# Nanobody mutations against a Bradyrhizobium nitrogenase-associated protein

The binder covers a lysine- and proline-containing loop, the acidic start of the helix that follows it, and parts of nearby strands. This surface belongs to a nitrogenase-associated protein from Bradyrhizobium, possibly a single domain of it. The binder is a 115-residue nanobody (VHH).

Target sequence: MATIIFYQKPGCATNARQIQALKSAGHNVIAQDILKKPWDAEELRGFFGNMPVGSWFNRAAPRIKSGEVNPDTIDAASALALMVGDPLLIRRPLIDVDGARCAGLDHEPVLSLLGRKTQDDLEGCLHEANRTRCPQM

Starting binder: QVQLVESGGALVQPGGSLRLSCAASGFTVRSRIMRWYRQAPGKEREWVAGMYKNSDRTSYEDSVKGRFTISRDDARNTVYLQMNSLKPEDTAVYYCNVFKGGYYWGQGTQVTVSS

The two are predicted to dock like this:
Amino acid sequence: MATIIFYQKPGCATNARQIQALKSAGHNVIAQDILKKPWDAEELRGFFGNMPVGSWFNRAAPRIKSGEVNPDTIDAASALALMVGDPLLIRRPLIDVDGARCAGLDHEPVLSLLGRKTQDDLEGCLHEANRTRCPQM
Amino acid sequence: QVQLVESGGALVQPGGSLRLSCAASGFTVRSRIMRWYRQAPGKEREWVAGMYKNSDRTSYEDSVKGRFTISRDDARNTVYLQMNSLKPEDTAVYYCNVFKGGYYWGQGTQVTVSS
């Protein structure tokens, strides 16, 4: 059993199912609104690990769709500064598992937490994870 | 090391006011984002207010905006939460928080709003 802080946009059906899958696997999940709290750049950086900078972004965000922000050409420091000022740009979910931080469910430590019995439930959630159910604005 | 000590929690009537204090040691409060959280019985801990580092910029959860004010006294290395127009929904344990290579929390201070 792990304690998981799950940073989401409330009302997102995909995030809700992901949270339920982790709870069904026996973990203590604490959901929090990614858009409301002030973020520190050092704090955010720890969620992204060795991921490419372009993958740190919520590409559905209006400023990215419009071309105002280009995730594929921006450096890490500039990306974090933008995200601190506009959390809508941050890729969701951000996950903290007992102090180990990551972005998304497709990386460790989250993959290890999902276990065999939860795989069937999560396969349903993963199929729905490609749906654009989460409100962007 | 990093230490946060909250105080000022009390029992108050609806419409009342309280000021919470968070005395910090092991770092300078101006150099870090300082945050207040609260946890009501049976609920998840939720962010309430934040103060940006090296500035006077502040941010609030929607349900407290206009009623609560976060402030900082750099000389005393202390952060405050002024809570006005208190409602029963504000009943919670209030926690001070900082990120400095990891998350640090105080012990919390109980605020109870009841007639």

All structures and outcomes here are computed by comparing predicted interfaces, and none is measured. Numbering runs sequentially along each chain and follows no antibody scheme. Each round makes one mutation in the template, meaning the best design so far.

## Round 1: Tyr52→Gln

Tyr52→Gln is logged with a drop in predicted affinity for the target. In the starting binder, this CDR2 tyrosine rests against target Pro38, whereas the glutamine variant cannot be placed reliably on the target. Aromatic rings pair well with proline, so losing that flat surface is a plausible cause. The starting design remains the template.

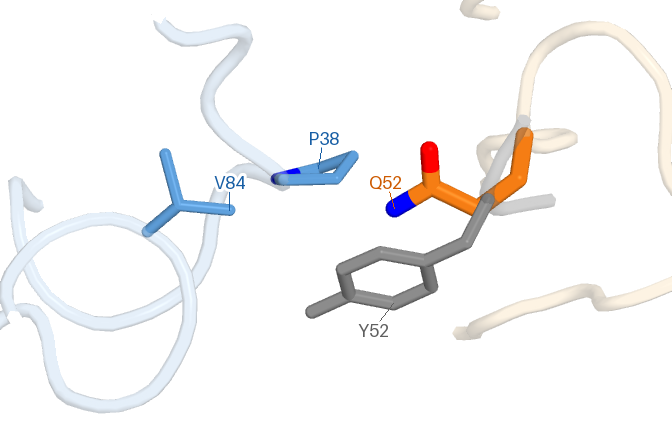
Binder Tyr52→Gln near target Pro38 and Val84, with the old side chain in gray, the new one in orange and target residues in blue. These views use one predicted model apiece and draw its polar contacts as dashes; the description keeps to bonds found in a majority of the models.

## Round 2: Tyr103→Leu

With Tyr103→Leu in place, binding is expected to decrease relative to the template. This CDR3 tyrosine lies against target Glu43 and hydrogen-bonds to it. Leucine keeps some hydrophobic bulk but has neither a ring nor a side-chain donor, which may be why the variant has no dependable binding pose. Tyrosine stays.

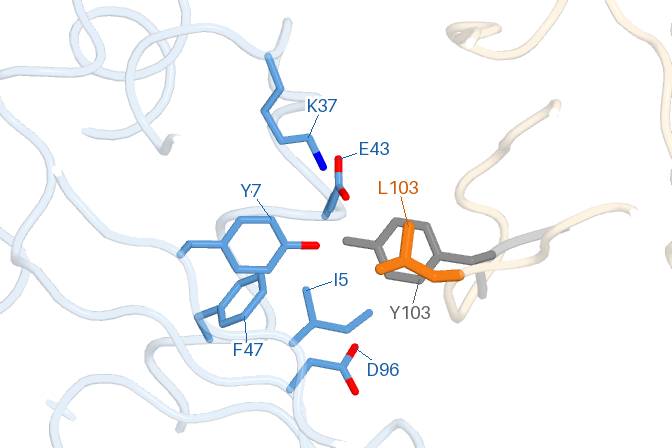
Binder Tyr103→Leu among target Ile5, Tyr7, Lys37, Glu43, Phe47 and Asp96.

## Round 3: Arg57→Ile

The read on Arg57→Ile is a probable loss in predicted affinity. This CDR2 arginine has no consistent partner on the target in the starting design, and the variant's placement is uncertain, so the contacts do not explain the result. The mutation is dropped.

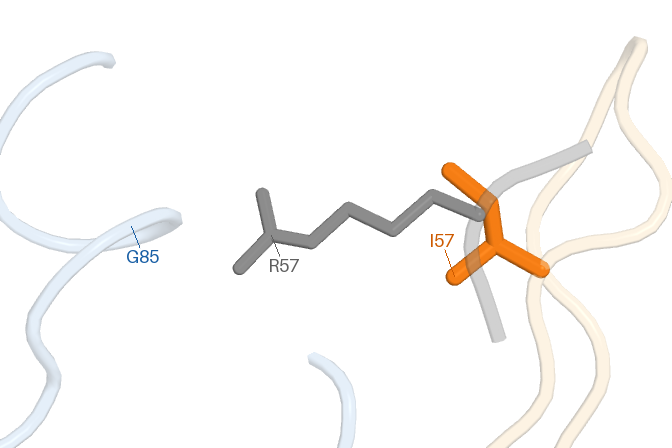
Binder Arg57→Ile beside target Gly85.

## Round 4: Arg35→Trp

What Arg35→Trp does is boost predicted binding. The CDR1 arginine forms a salt bridge with target Glu43, but it also presses its positive charge close to target Lys37. Tryptophan retains the packing against Lys37 and a hydrogen bond to the backbone of target Pro38, and its ring now also lies against target Pro38, Asp40 and Glu43.

Elsewhere, binder Ser59 comes into contact with target Pro38, while binder Lys53 loses its salt bridge to target Asp40. Broader packing and relief from charge repulsion appear to outweigh the lost ion pairs. Trp35 enters the template.

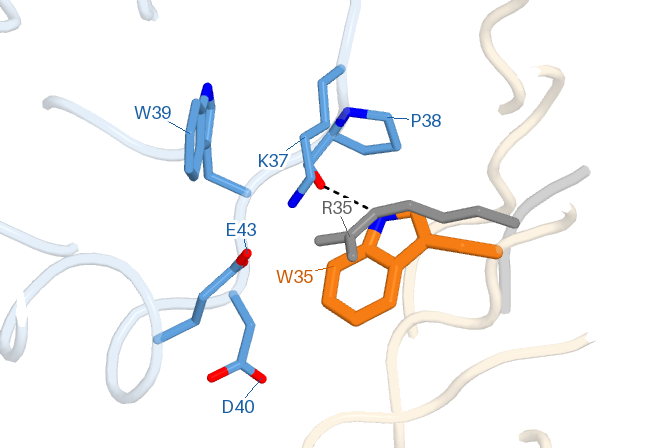
Binder Arg35→Trp with target Lys37, Pro38, Trp39, Asp40 and Glu43.

## Round 5: Ile33→Thr

If the binder takes on Ile33→Thr, its engagement with the target is predicted to be enhanced. The CDR1 isoleucine touches target Pro38, Trp39 and Asp40. Threonine keeps Pro38 and Asp40 but gives up Trp39, and binder Tyr52 gains a contact with target Val84. Threonine is β-branched like isoleucine, yet smaller and more polar, which may suit a site next to an aspartate and let CDR2 settle closer. Thr33 is carried forward.

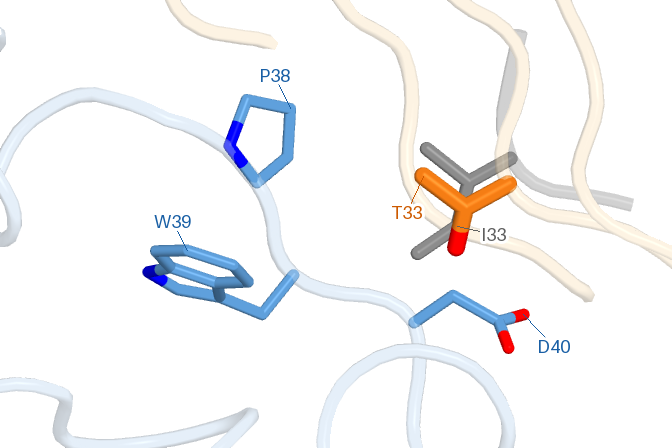
Binder Ile33→Thr against target Pro38, Trp39 and Asp40.

## Round 6: Tyr52→Trp

Tyr52→Trp is logged with predicted affinity maintained. The template's tyrosine now sits against target Pro38 and Val84. Tryptophan keeps the proline contact and exchanges the packing against Val84 for a hydrogen bond to its backbone. Set beside the glutamine result, this suggests that an aromatic face on the proline matters more than which ring supplies it. The template keeps tyrosine.

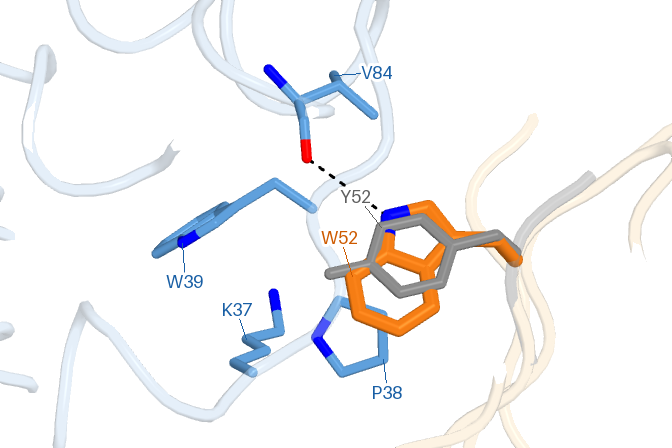
Binder Tyr52→Trp with target Lys37, Pro38, Trp39 and Val84.

## Round 7: Tyr103→Phe

Once Tyr103→Phe is made, binding is expected to fall sharply relative to the template. Phenylalanine still leans on target Glu43, but the hydrogen bond is gone, and binder Trp35 loses contact with target Lys37. The two side chains differ only by a hydroxyl, so that group's bond to the glutamate looks like an important anchor. The mutation is not kept.

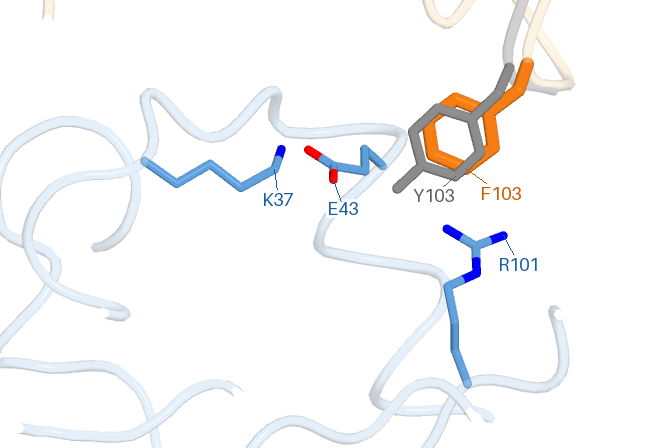
Binder Tyr103→Phe near target Lys37, Glu43 and Arg101.

## Round 8: Gly50→Glu

Gly50→Glu reads as a large loss in predicted affinity. This CDR2 glycine only grazes target Pro38, and with glutamate no well-defined complex emerges. The likely trouble is space, since a side chain here could crowd the proline that the surrounding binder residues enclose. Glycine stays.

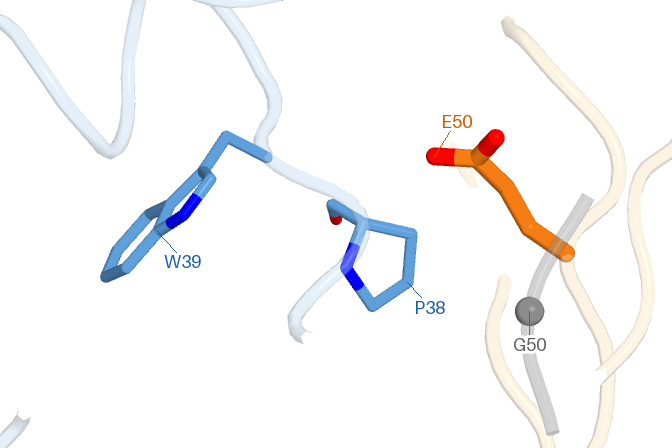
Binder Gly50→Glu beside target Pro38 and Trp39.

## Round 9: Gly50→Trp

The effect of Gly50→Trp is to reduce predicted binding greatly. A bulky ring replaces glycine's faint contact with target Pro38, and the binder's position becomes uncertain. An acidic and an aromatic side chain both fare badly here, which points to lack of room more than to charge, although small replacements are untested. The template is unchanged.

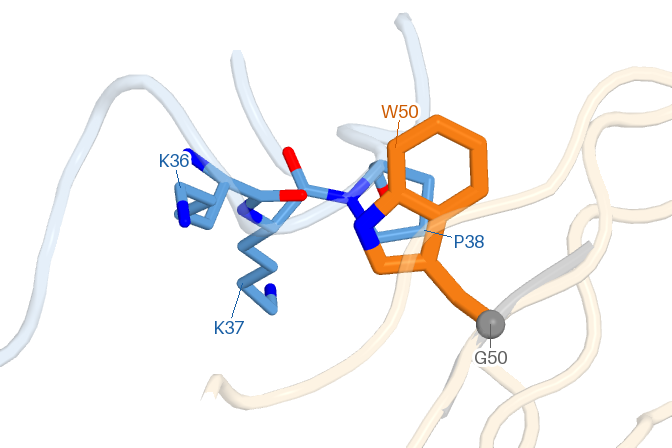
Binder Gly50→Trp, laid onto the earlier design's pose, with target Lys36, Lys37 and Pro38.

## Round 10: Phe99→Asn

If the binder adopts Phe99→Asn, its engagement is expected to be severely impaired. The CDR3 phenylalanine lies across target Glu42, Glu43 and Arg101, while the asparagine variant yields no trustworthy pose. Those charged side chains have nonpolar stems that a ring can cover, and asparagine is probably too small and polar to do the same. Phenylalanine is retained.

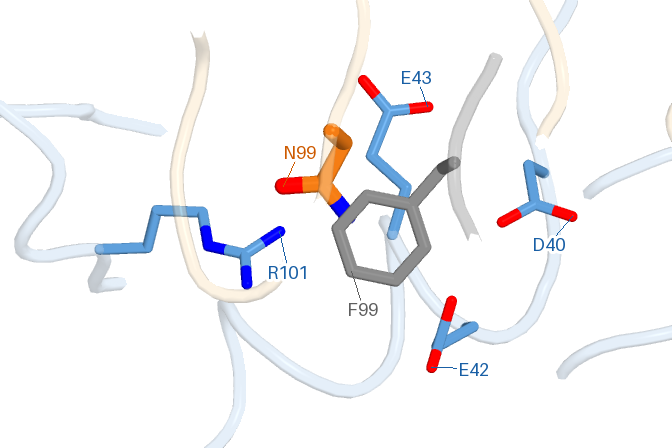
Binder Phe99→Asn with target Asp40, Glu42, Glu43 and Arg101.

## Round 11: Tyr103→Asp

Tyr103→Asp is logged with much worse predicted affinity. The template's packing and hydrogen bond to target Glu43 give way to a complex that cannot be modelled with confidence. Aspartate lacks tyrosine's reach and donor group, and it would presumably be repelled by the glutamate as well. The mutation is set aside.

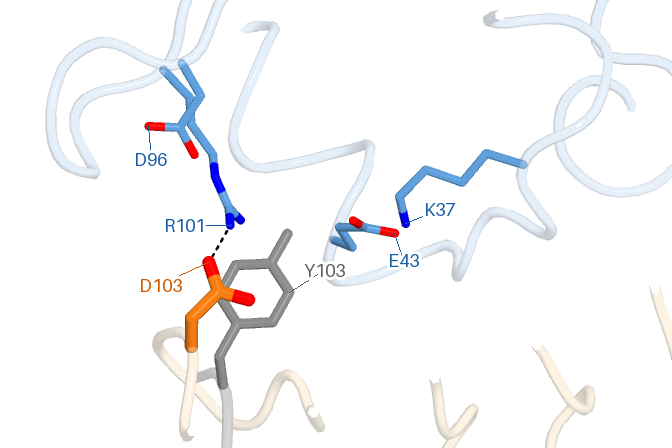
Binder Tyr103→Asp among target Lys37, Glu43, Asp96 and Arg101.

## Round 12: Thr33→Asn

With Thr33→Asn, binding is expected to drop far below that of the template. Threonine rests on target Pro38 and Asp40. Asparagine still touches Pro38 and hydrogen-bonds to the target backbone at Pro38 and Trp39, but it loses Asp40, and binder Tyr52 parts from target Val84. The fit of a compact, β-branched side chain seems to count for more here than added hydrogen bonds. Threonine stays.

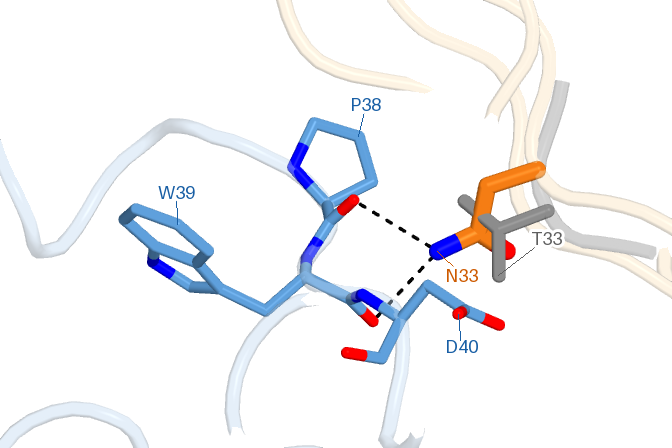
Binder Thr33→Asn next to target Pro38, Trp39 and Asp40.

## Round 13: Tyr103→Thr

The read on Tyr103→Thr is a steep loss in computed affinity. Tyrosine holds target Glu43, whereas the threonine variant finds no convincing placement. Threonine does have a hydroxyl, but it sits close to the backbone, probably too far from the glutamate and with no ring to pack against it. The template keeps tyrosine.

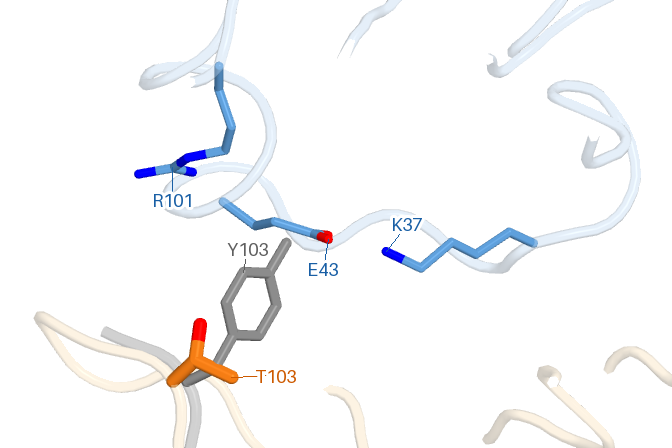
Binder Tyr103→Thr, overlaid on the earlier design's pose, with target Lys37, Glu43 and Arg101.

## Round 14: Tyr103→Lys

What Tyr103→Lys does is cut predicted binding heavily. Lysine forms a salt bridge with target Asp96 in place of tyrosine's contacts with target Glu43. Other contacts go too: binder Thr33 leaves target Pro38, binder Trp35 leaves target Lys37, and the binder's framework Glu44 loses a hydrogen bond to target Asn28. The new ion pair apparently cannot make up for the missing anchor and the loosening around it. Lysine is not carried forward.

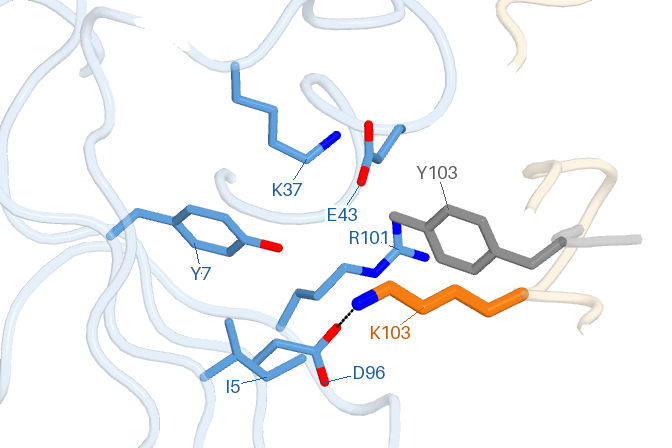
Binder Tyr103→Lys among target Ile5, Tyr7, Lys37, Glu43, Asp96 and Arg101.

## Round 15: Lys53→Tyr

If the binder takes on Lys53→Tyr, its engagement with the target is predicted to improve. This CDR2 lysine, which lost its salt bridge in round 4, only brushes target Asp40. Tyrosine settles against target Asp40, Ala41 and Val84.

CDR1 gains as well. Binder Arg32 forms a salt bridge with target Asp40, and binder Thr33 both touches target Trp39 and hydrogen-bonds to its backbone. The ring plausibly covers a patch that lysine left unused and steadies the neighboring loop. Tyr53 joins the template.

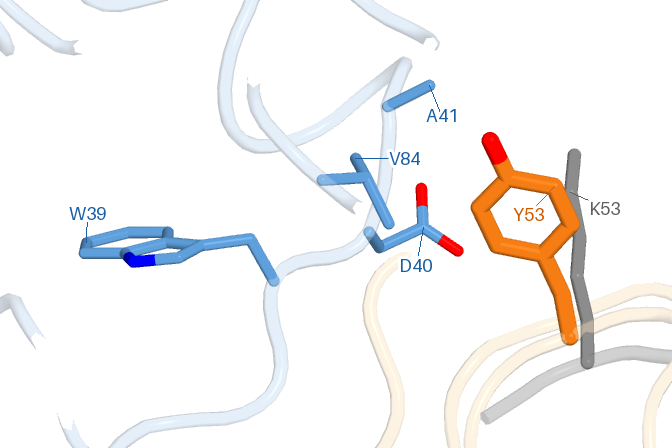
Binder Lys53→Tyr with target Trp39, Asp40, Ala41 and Val84.

## Round 16: Arg57→His

Arg57→His is logged with lower predicted affinity. In the current template, the arginine hydrogen-bonds to the backbone of target Gly85, while histidine makes no lasting contact. Histidine may be too short to reach, though that is at most part of the explanation, since isoleucine fares worse in a design without that steady bond. Arginine stays.

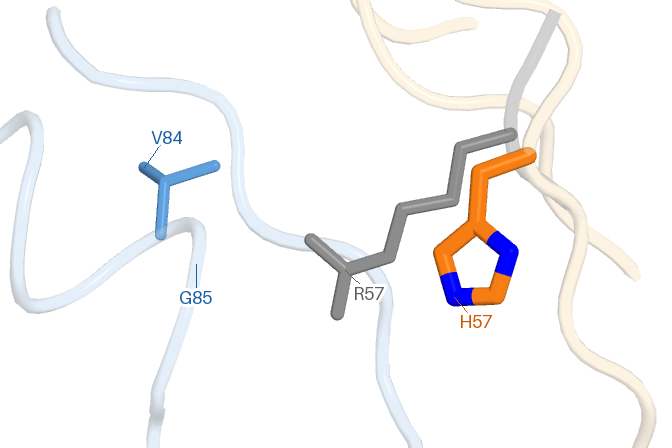
Binder Arg57→His near target Val84 and Gly85.

## The design with Ile33→Thr, Arg35→Trp and Lys53→Tyr

The best design overall is the one from round 15, which combines these three mutations. It is predicted to bind far better than the starting nanobody, with moderate confidence in the modelled interface.

Final binder: QVQLVESGGALVQPGGSLRLSCAASGFTVRSRTMWWYRQAPGKEREWVAGMYYNSDRTSYEDSVKGRFTISRDDARNTVYLQMNSLKPEDTAVYYCNVFKGGYYWGQGTQVTVSS

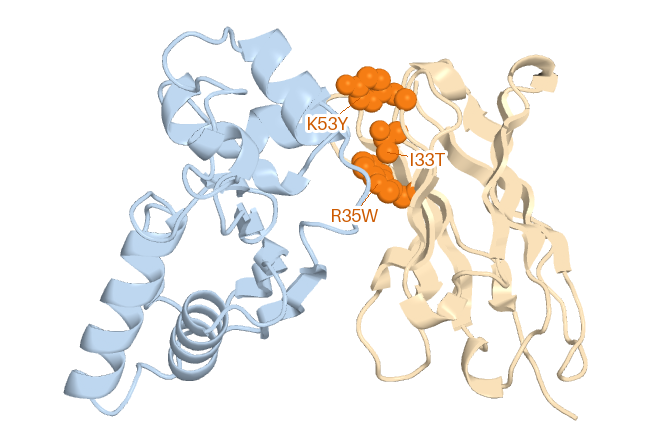
The whole final complex, with the target in pale blue, the binder in pale orange and the changed side chains of binder Thr33, Trp35 and Tyr53 as orange spheres.

## What this target wants from a binder

The predictions favor close, largely aromatic packing around the target loop from Lys36 to Asp40, centered on Pro38. On the binder, that means tryptophan at 35, a small β-branched threonine at 33, tyrosine or tryptophan at 52, and glycine at 50, apparently to leave room. Binder Tyr53 extends the covered surface to target Ala41 and Val84. Binder Trp47, Ser59 and Asp62 also contact the loop in the final model, but no mutation tests them.

At the start of the target helix, the predictions favor binder Phe99 across target Glu42, Glu43 and nearby Arg101, and binder Tyr103 against target Glu43, where both ring and hydroxyl seem necessary. Near target Gly85, arginine is preferred at binder position 57.

The changes to avoid in the binder are a large side chain at 50, a polar amide at 33, 52 or 99, and any of the tested replacements for Arg57 or Tyr103. Although this surface is rich in charges, an added salt bridge or hydrogen bond does not ensure stronger predicted binding, particularly when existing packing is lost along the way.